The target was the glyoxalase-like domain-containing protein from Amycolatopsis sp. CA-230715.

Target sequence: MMTPNLTIDCADPVRLAEFWREALDYQAGDTPESIVDPEGCGLRLRFQQVPEPKTVKNRMHLDLTDVGGGPGVPLAERTRRVIAKAERLVAAGATVLQVLDPPGMDFYSVVLRDPEGNEFCVK

Starting antibody Fv, with heavy and light chains each numbered sequentially: VH: QVQLVQSGAEMKKPGSSVKVSCKASGGTFGDDRVDWVRQAPGQGLEWMGGIFFSIGITKYAEKFQGRLTITADRATNTAYMELSSLRFEDTAIYYCARTRYDYDKLEQEFYWGQGTLVTVSS VL: DIVMTQSPLSLPVTPGEPASISCRSNQSLPEYGGLIYLNWYLQRPGQSPQVLIYFASKRAPGVPDRFSGSGSGTDFTLKISRVEAEDVGVYYCMQDERNIYTFGPGTKVDIK

Predicted structure:
Amino acid sequence: MMTPNLTIDCADPVRLAEFWREALDYQAGDTPESIVDPEGCGLRLRFQQVPEPKTVKNRMHLDLTDVGGGPGVPLAERTRRVIAKAERLVAAGATVLQVLDPPGMDFYSVVLRDPEGNEFCVK
Amino acid sequence: QVQLVQSGAEMKKPGSSVKVSCKASGGTFGDDRVDWVRQAPGQGLEWMGGIFFSIGITKYAEKFQGRLTITADRATNTAYMELSSLRFEDTAIYYCARTRYDYDKLEQEFYWGQGTLVTVSS
Amino acid sequence: DIVMTQSPLSLPVTPGEPASISCRSNQSLPEYGGLIYLNWYLQRPGQSPQVLIYFASKRAPGVPDRFSGSGSGTDFTLKISRVEAEDVGVYYCMQDERNIYTFGPGTKVDIK
């Protein structure tokens, strides 16, 4: 079985690792530029400094999908949990791009940017 | 056609508070961002703060932190601003503005209210 | 904090001639997904502001093609290819960084 790691190219690996450690409830890895799931189940992340800036919308992004607690949790409570997470991430340096709360749909999702402008979702 | 309708003009004394409403007509705020922008007589536009209507996250200009509260009432499709400890220099027209952003299409829509004159005088 | 400036602050124009308005920030405005969050607004006398340009260069629906926006980094320009009488008013640039807005001081466009 192949177990992939994710490398994220960035300008400030230590700062970005700190943000994503908070976002994922991860721990520091073996370097200040890496983070790991303390449960040992999640994808390992490594942040790598590169000279080029981000100039286009990312074609891949992380979805933090378990924030609401899954389909067994009523939508109103899932929404409250997603909102609370988004508030925490904004305090940690994220920026809200869009809130998705379409009428009649059974989901609530927030699109954010991390401190280096990488787009991701909380749902 | 969506219109933003603001509450009527207010006459206030120094030290009091004012609450201005902004209601979407012909549609809803939904997932939009609503901002408050004021303009003193003969002056330019000044951003005061904003709210993401559905999520309730607010941002305030540093100048207004502590005096300004922005709220959203989803039941009435109305956004509010409340400015406390009014001074003579708070005399201005207060605008609400709605921005709808579509991240997937990379598009934005914009609507402005008609403005609400708030006069602060003895 | 980002500070926006505009030049000129007053711009007398002749109908039918081009006009150009400059907007400058004290810090480079970042691109997010290839977009620069810089807008241009027109406020005609006695009216609410209206958007002309967003994302630095994209015309809002219903805005005539005589209006165009350009720029990046710290320097942005609004051009009117042929000024018309209804173009009189005050033009504002505005930036959005991390959901904090900053307006420029405005450029008053008047007919000579």
């Amino acid at each position: 079985m192949m177990t992939p790691n994710l490398t994220i190219d960035c300008a400030d690996p230590v700062r970005l690792a700190e943000f994503w450690r908070e976002a994922l409830d991860y721990q520091a890895g073996d370097t200040p530029e890496s983070i790991v799931d303390p449960e040992g189940c999640g994808l390992r992340l490594r942040f790598q400094q590169v000279p080029e800036p981000k100039t286009v919308k990312n074609r891949m992004h992380l979805d933090l999908t378990d924030v609401g607690g899954g389909p067994g949790v009523p939508l109103a409570e899932r929404t409250r949990r997603v909102i609370a997470k988004a508030e925490r991430l904004v305090a940690a340096g994220a920026t809200v791009l869009q809130v998705l709360d379409p009428p009649g749909m059974d989901f609530y999702s927030v699109v954010l940017r991390d401190p280096e402008g990488n787009e991701f979702c909380v749902k | 056609q969506v219109q933003l309708v603001q509450s009527g003009a207010e006459m206030k004394k120094p030290g009091s508070s004012v609450k201005v409403s902004c209601k979407a007509s012909g549609g809803t705020f939904g997932d939009d961002r609503v901002d408050w922008v004021r303009q003193a007589p003969g002056q330019g536009l000044e951003w005061m703060g904003g709210i993401f209507f559905s999520i309730g996250i607010t941002k305030y200009a540093e100048k207004f932190q502590g005096r300004l509260t922005i709220t959203a009432d989803r039941a009435t499709n109305t956004a509010y601003m409340e400015l406390s400890s009014l001074r003579f220099e708070d005399t201005a027209i207060y605008y609400c503005a709605r921005t709808r952003y579509d991240y997937d299409k990379l598009e934005q829509e914009f609507y402005w209210g008609q403005g609400t004159l708030v006069t602060v005088s003895s | 904090d980002i500070v926006m400036t505009q030049s000129p602050l007053s711009l007398p124009v002749t109908p039918g001639e081009p006009a150009s308005i400059s907007c400058r920030s004290n810090q480079s405005l970042p691109e997010y997904g290839g977009l620069i969050y810089l807008n241009w607004y027109l406020q005609r006398p006695g009216q609410s502001p209206q958007v002309l340009i967003y994302f630095a260069s994209k015309r809002a629906p219903g805005v005539p093609d005589r209006f165009s926006g350009s720029g990046s980094g710290t320097d942005f320009t609004l051009k009117i290819s042929r000024v018309e009488a209804e173009d009189v008013g005050v033009y504002y640039c505005m930036q959005d960084e991390r959901n904090i807005y900053t307006f420029g001081p405005g450029t008053k466009v008047d007919i000579k």

All structures and binding effects described here, however plausible, were computed rather than measured.

## Step 1: Heavy Ser54 and Tyr103

Heavy S54K + Y103F was predicted to diminish binding relative to the starting design. Heavy Ser54, in CDR-H2, had hydrogen-bonded to target Asp101 and Tyr108, while heavy Tyr103, in CDR-H3, lay against target Lys57, Leu97, Val111 and Glu119. The double mutant could not be placed reliably, and neither mutation could be blamed alone.

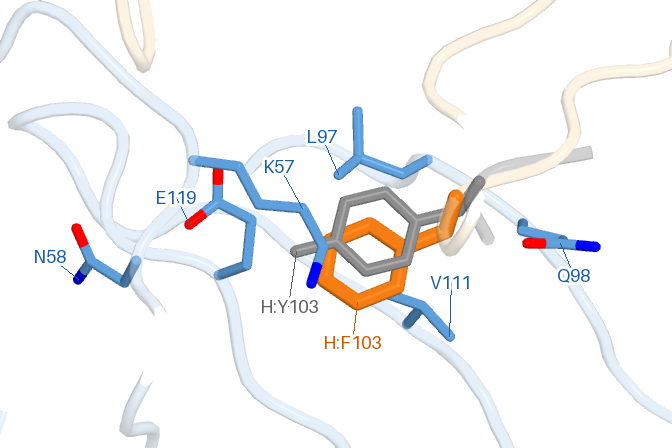
Heavy Y103F is shown near target Lys57, Leu97, Val111 and Glu119, with the old side chain gray, the new one orange and target residues blue. Here and below, any dashes link polar atoms that lie close in one sampled model; the text goes by what most predictions agree on, which may be fewer bonds.

## Step 2: Arginine at heavy 54

With heavy S54R, the modelled interface deteriorated. Arginine might have seemed a natural partner for target Asp101, but no dependable pose emerged to support a salt bridge. The long side chain probably could not reproduce the serine's short-range hydrogen bonding.

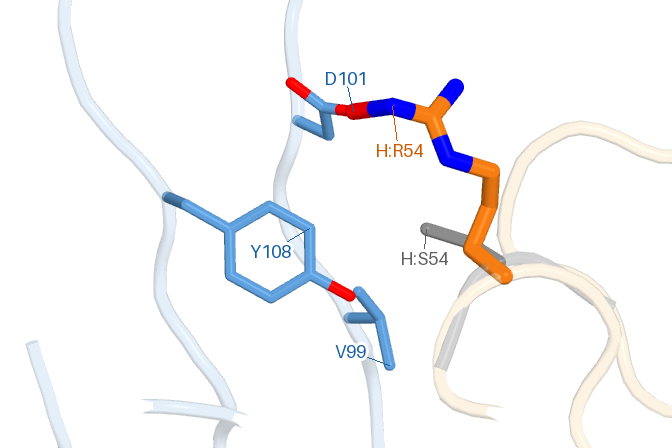
Heavy S54R is shown with target Val99, Asp101 and Tyr108.

## Step 3: Alanine at heavy 54

Heavy S54A also lowered predicted binding and left the pose uncertain. Alanine removed only the hydroxyl that had bonded to target Asp101 and Tyr108. Since it added neither bulk nor charge, the hydroxyl itself appeared to matter.

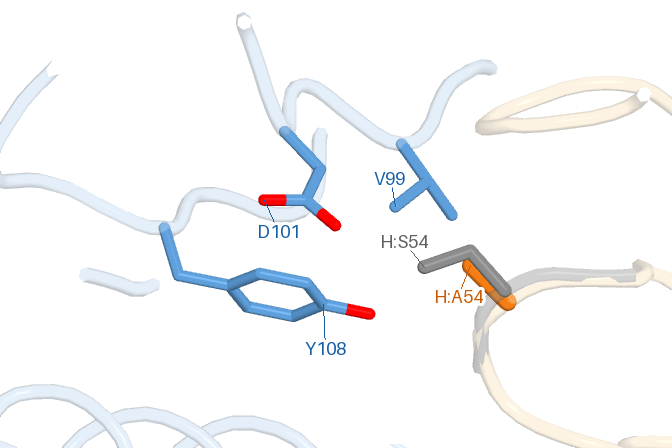
Heavy S54A appears beside target Val99, Asp101 and Tyr108.

## Step 4: Glutamine at heavy 103

Heavy Y103Q made the modelled interface deteriorate, with no trustworthy placement. In principle glutamine could have kept the tyrosine's main-chain hydrogen bond to target Gln98. The likelier loss was the broad phenolic side chain, which had covered target Leu97 and Val111 while reaching Lys57 and Glu119.

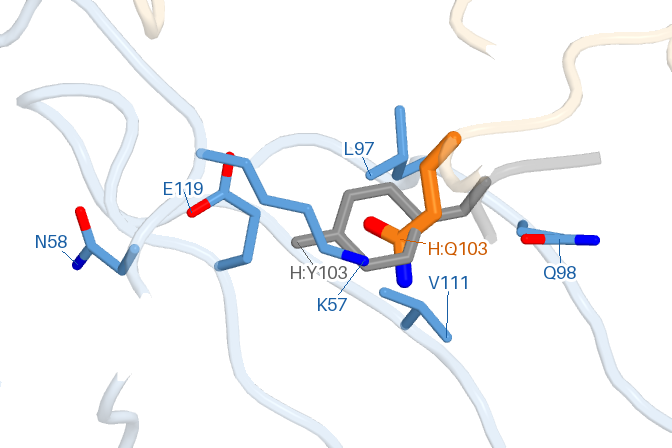
Heavy Y103Q is drawn among target Lys57, Leu97, Gln98, Val111 and Glu119.

## Step 5: Light Tyr37

Light Y37F was predicted to diminish binding. This CDR-L1 tyrosine had hydrogen-bonded to target Arg113, and phenylalanine kept the ring without the oxygen needed for that bond. The mutant's pose was unresolved, but so small a change pointed to the hydroxyl as a useful partner for the arginine.

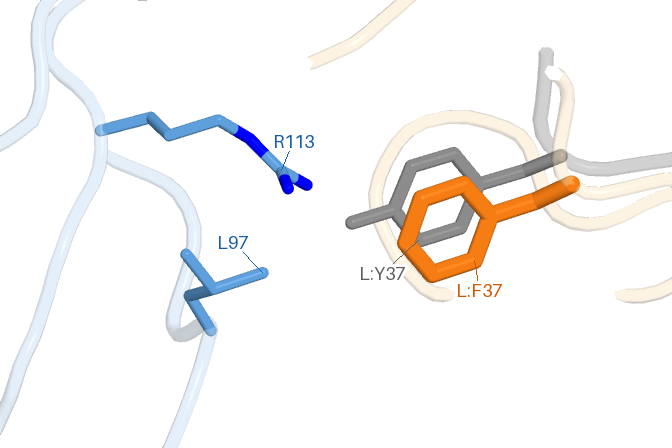
Light Y37F is shown with target Leu97 and Arg113.

## Step 6: Heavy Ile55 and Lys59

Under heavy I55Y + K59M, the modelled interface deteriorated sharply, and no reliable pose was found. In CDR-H2, heavy Ile55 had nestled against target Ile83 and Val99, whereas heavy Lys59 only grazed target Val90. Tyrosine may have been too large for that hydrophobic patch, although the two mutations were not separated. The starting design remained the running best.

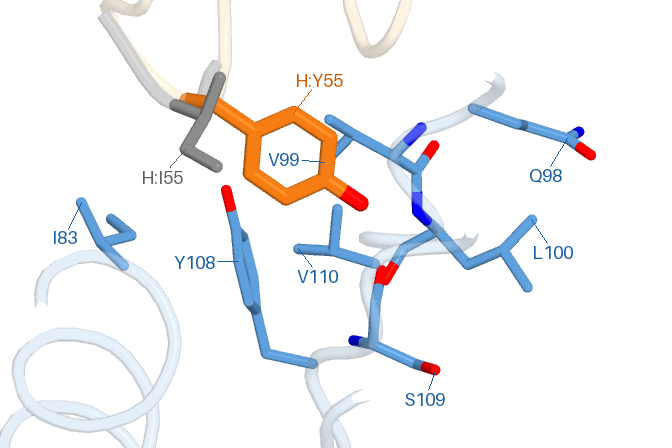
Heavy I55Y, laid onto the earlier design's pose, is shown with target Ile83, Val99, Tyr108 and Val110.

## Step 7: Heavy Asp31

Heavy D31Q was predicted to boost binding and became the running best. The CDR-H1 aspartate had rested against target Val99, Leu100 and Asp101, bonding to the backbone of Asp101 while sitting close to its negative charge. Glutamine kept that bond and the contacts with target Leu100 and Asp101. The gain plausibly came from removing the repulsion while retaining a polar group.

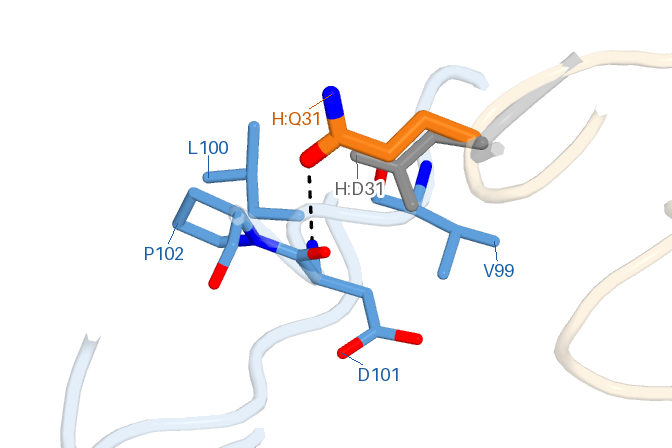
Heavy D31Q appears alongside target Val99, Leu100, Asp101 and Pro102.

## Step 8: Heavy Phe52 and Lys59

Adding heavy F52Y + K59S diminished predicted binding, so the pair was dropped. The tyrosine preserved the phenylalanine's contact with target Val96 and added a hydrogen bond to its backbone. Meanwhile, heavy Ser59 made no steady contact where the lysine had brushed target Val90, and heavy Ser54 lost its bond to target Asp101. Which change was costly remained unclear, but an extra hydrogen bond did not guarantee a gain.

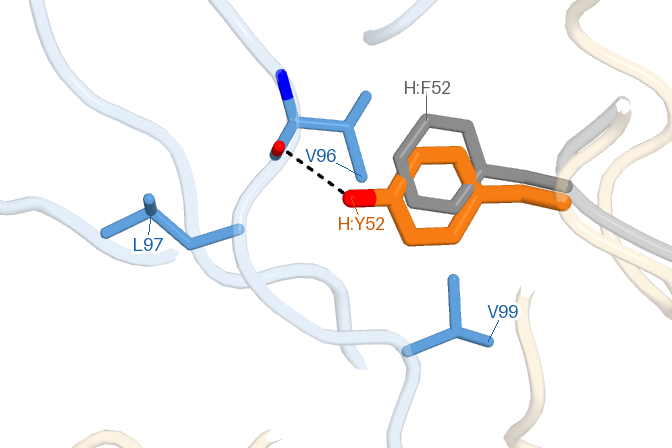
Heavy F52Y is drawn with target Val96, Leu97 and Val99.

## Step 9: Heavy Asp104

Heavy D104F left the modelled interface essentially unchanged and was not kept. The CDR-H3 aspartate had only skimmed target Lys57, and the phenylalanine scarcely reached target Gln98. Apparently neither side chain was engaged enough for its chemistry to count.

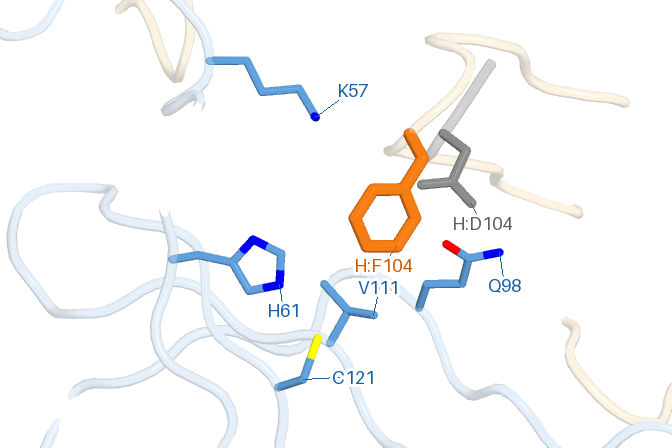
Heavy D104F is shown with target Lys57, His61 and Gln98.

## Step 10: Light Gly33

Predicted binding held about level with light G33N, and the running best stayed as it was. The CDR-L1 glycine had made a main-chain hydrogen bond to the backbone of target Lys57. Asparagine also bonded to that backbone, lay against target Val56 and Lys57, and hydrogen-bonded to target Lys54 and Glu119. The richer contacts did not explain the flat result; perhaps the cost of desolvating the amide offset them.

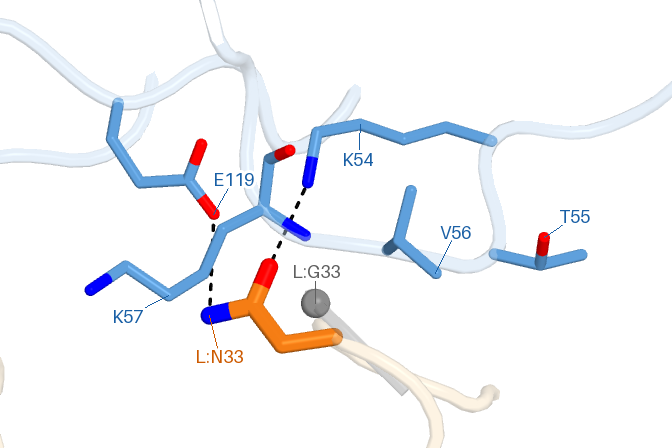
Light G33N appears among target Lys54, Val56, Lys57 and Glu119.

## Step 11: Heavy Asp102

Heavy D102Q made no appreciable difference to predicted binding and was set aside. Both side chains had only a glancing contact with target Gln98. The same exchange had helped at heavy position 31, but here there was no evident repulsion to relieve.

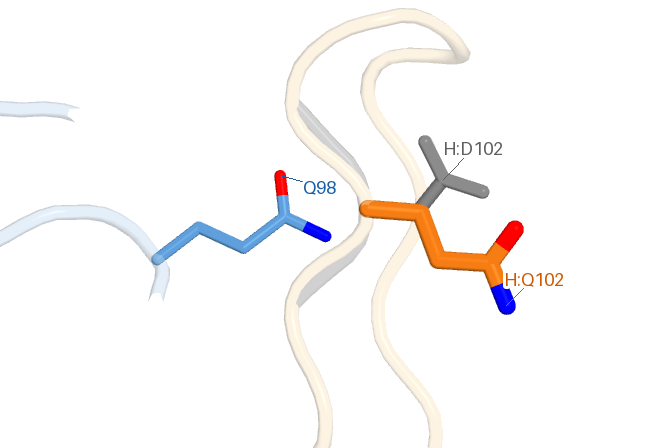
Heavy D102Q is shown beside target Gln98.

## Step 12: Serine at heavy 55

Heavy I55S was predicted to diminish binding greatly and was rejected. In the running best, the isoleucine had fitted against target Ile83, Val99 and Val110; with serine, the antibody had no well-defined placement. A small polar residue presumably could not cover that hydrophobic patch, and this time the loss belonged to a single mutation.

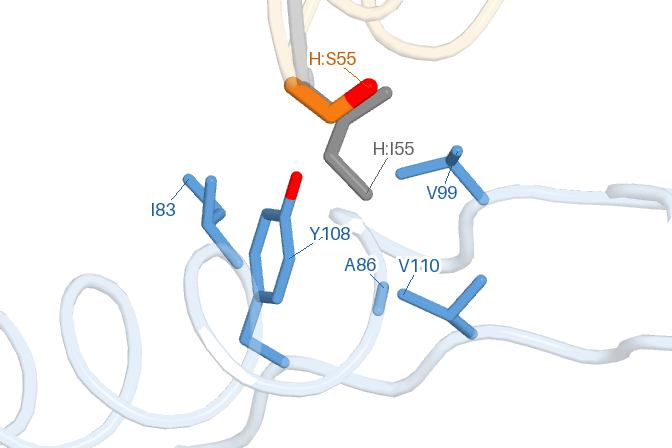
Heavy I55S, overlaid on the earlier design's pose, is drawn with target Ile83, Val99 and Val110.

## Step 13: Heavy Ile55 and light Gly33

With heavy I55L + light G33D, the modelled interface improved markedly, and both joined heavy D31Q in the running best. Leucine kept the contacts with target Ile83, Val99 and Val110 and also reached Val96. In place of the glycine's backbone bond, light Asp33 formed salt bridges with target Lys54 and Arg113 and leaned on Val56 and Lys57.

The gain came even though the new aspartate sat near target Glu119 and heavy Ser54 lost its bond to target Asp101. Fuller hydrophobic packing and charge pairing could each have contributed, but neither mutation was tested alone.

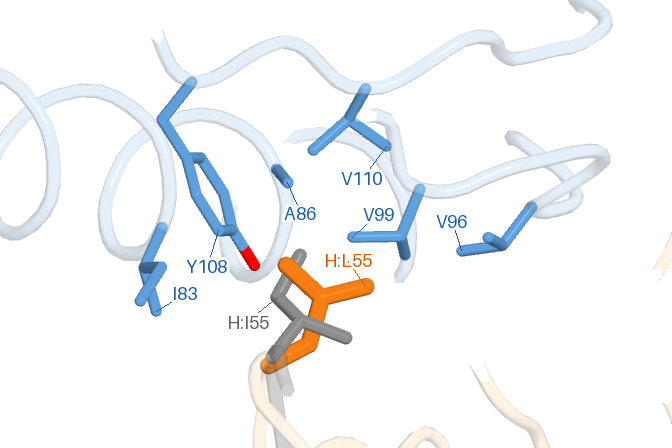
Heavy I55L is shown with target Ile83, Val96, Val99 and Val110.

## Step 14: Heavy Leu55 and light Gly34

Heavy L55N + light G34N caused a steep fall in predicted binding, gave no credible pose and was discarded. Heavy Leu55 had covered the hydrophobic patch around target Ile83 and Val99, probably a poor home for an amide. Light Gly34 had bonded backbone to backbone with target Thr55, a close approach that a side chain might have disturbed. Either or both could have been responsible.

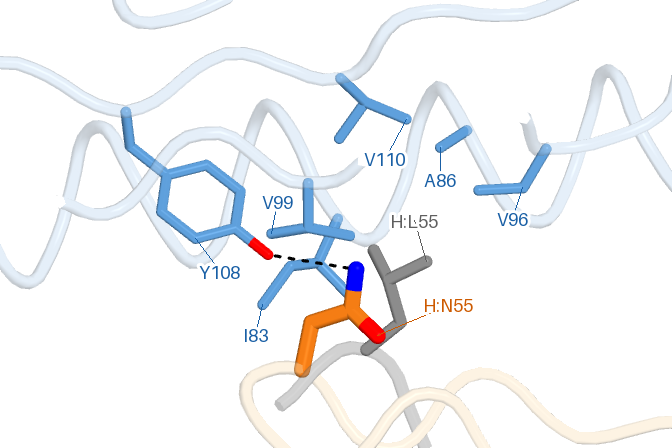
Heavy L55N is drawn among target Ile83, Val96, Val99 and Val110.

## Step 15: Light Tyr32

Light Y32L improved the modelled interface and was carried into the running best. The CDR-L1 tyrosine had lain against target Arg113 and Gly117. Leucine retained the Arg113 contact, and its main chain hydrogen-bonded to target Lys54, which gave up its salt bridge to light Asp33. The smaller side chain may have let the loop settle better, though this exchange of contacts did not clearly explain the gain.

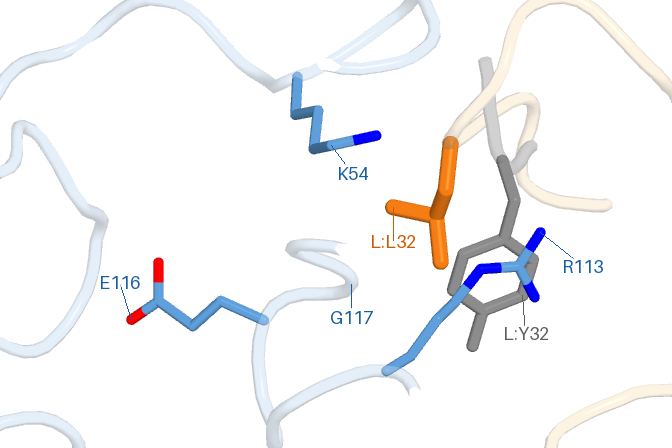
Light Y32L appears with target Lys54, Arg113, Glu116 and Gly117.

## Step 16: Heavy Tyr103 and light Arg98

Heavy Y103T + light R98L was predicted to diminish binding severely and was not retained. Threonine still touched target Leu97 and bonded to Gln98, but lost the tyrosine's reach to target Lys57, Val111 and Glu119. In CDR-L3, leucine traded the arginine's bond to the backbone of target Pro115 for contact with target Thr95. Target Lys54 also switched back from light Leu32 to light Asp33. Losing the ring was a plausible cause, given heavy Y103Q, but the light mutation may have shared the blame.

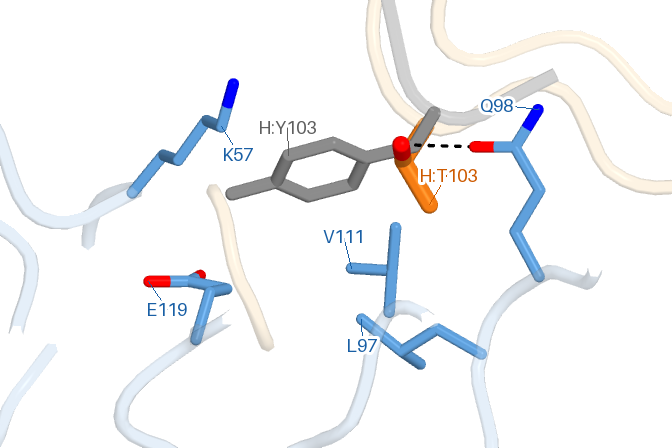
Heavy Y103T is shown with target Lys57, Leu97, Gln98, Val111 and Glu119.

## The resulting design

The overall best carried heavy D31Q + I55L and light Y32L + G33D. Its interface was confidently modelled, and it was predicted to bind far better than the starting design.

Final sequence: VH: QVQLVQSGAEMKKPGSSVKVSCKASGGTFGQDRVDWVRQAPGQGLEWMGGIFFSLGITKYAEKFQGRLTITADRATNTAYMELSSLRFEDTAIYYCARTRYDYDKLEQEFYWGQGTLVTVSS VL: DIVMTQSPLSLPVTPGEPASISCRSNQSLPELDGLIYLNWYLQRPGQSPQVLIYFASKRAPGVPDRFSGSGSGTDFTLKISRVEAEDVGVYYCMQDERNIYTFGPGTKVDIK

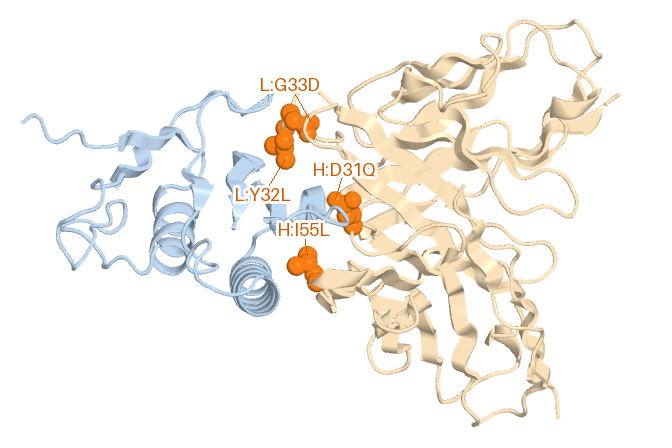
The whole final complex is shown with the target pale blue, the binder pale orange and the side chains that differ from the start as orange spheres.

## What the predictions favored

The predictions favored a medium-sized aliphatic residue at heavy 55, against target Ile83, Val96, Val99 and Val110, and a tyrosine at heavy 103, spanning target Lys57, Leu97, Val111 and Glu119. Around these apparent anchors, they favored keeping the hydroxyls of heavy Ser54 and light Tyr37 for target Tyr108 and Arg113, respectively.

Beside target Asp101, which formed a salt bridge with heavy Arg74, a neutral amide suited heavy 31 better than an acid. Near target Lys54 and Arg113, leucine was preferred to tyrosine at light 32, and aspartate at light 33 did well in combination with heavy Leu55.

The changes to avoid were small polar residues and probably bulky aromatics at heavy 55, loss of the ring at heavy 103, and removal of either hydroxyl. The mutations tried at the marginal heavy positions 102 and 104 offered no predicted benefit.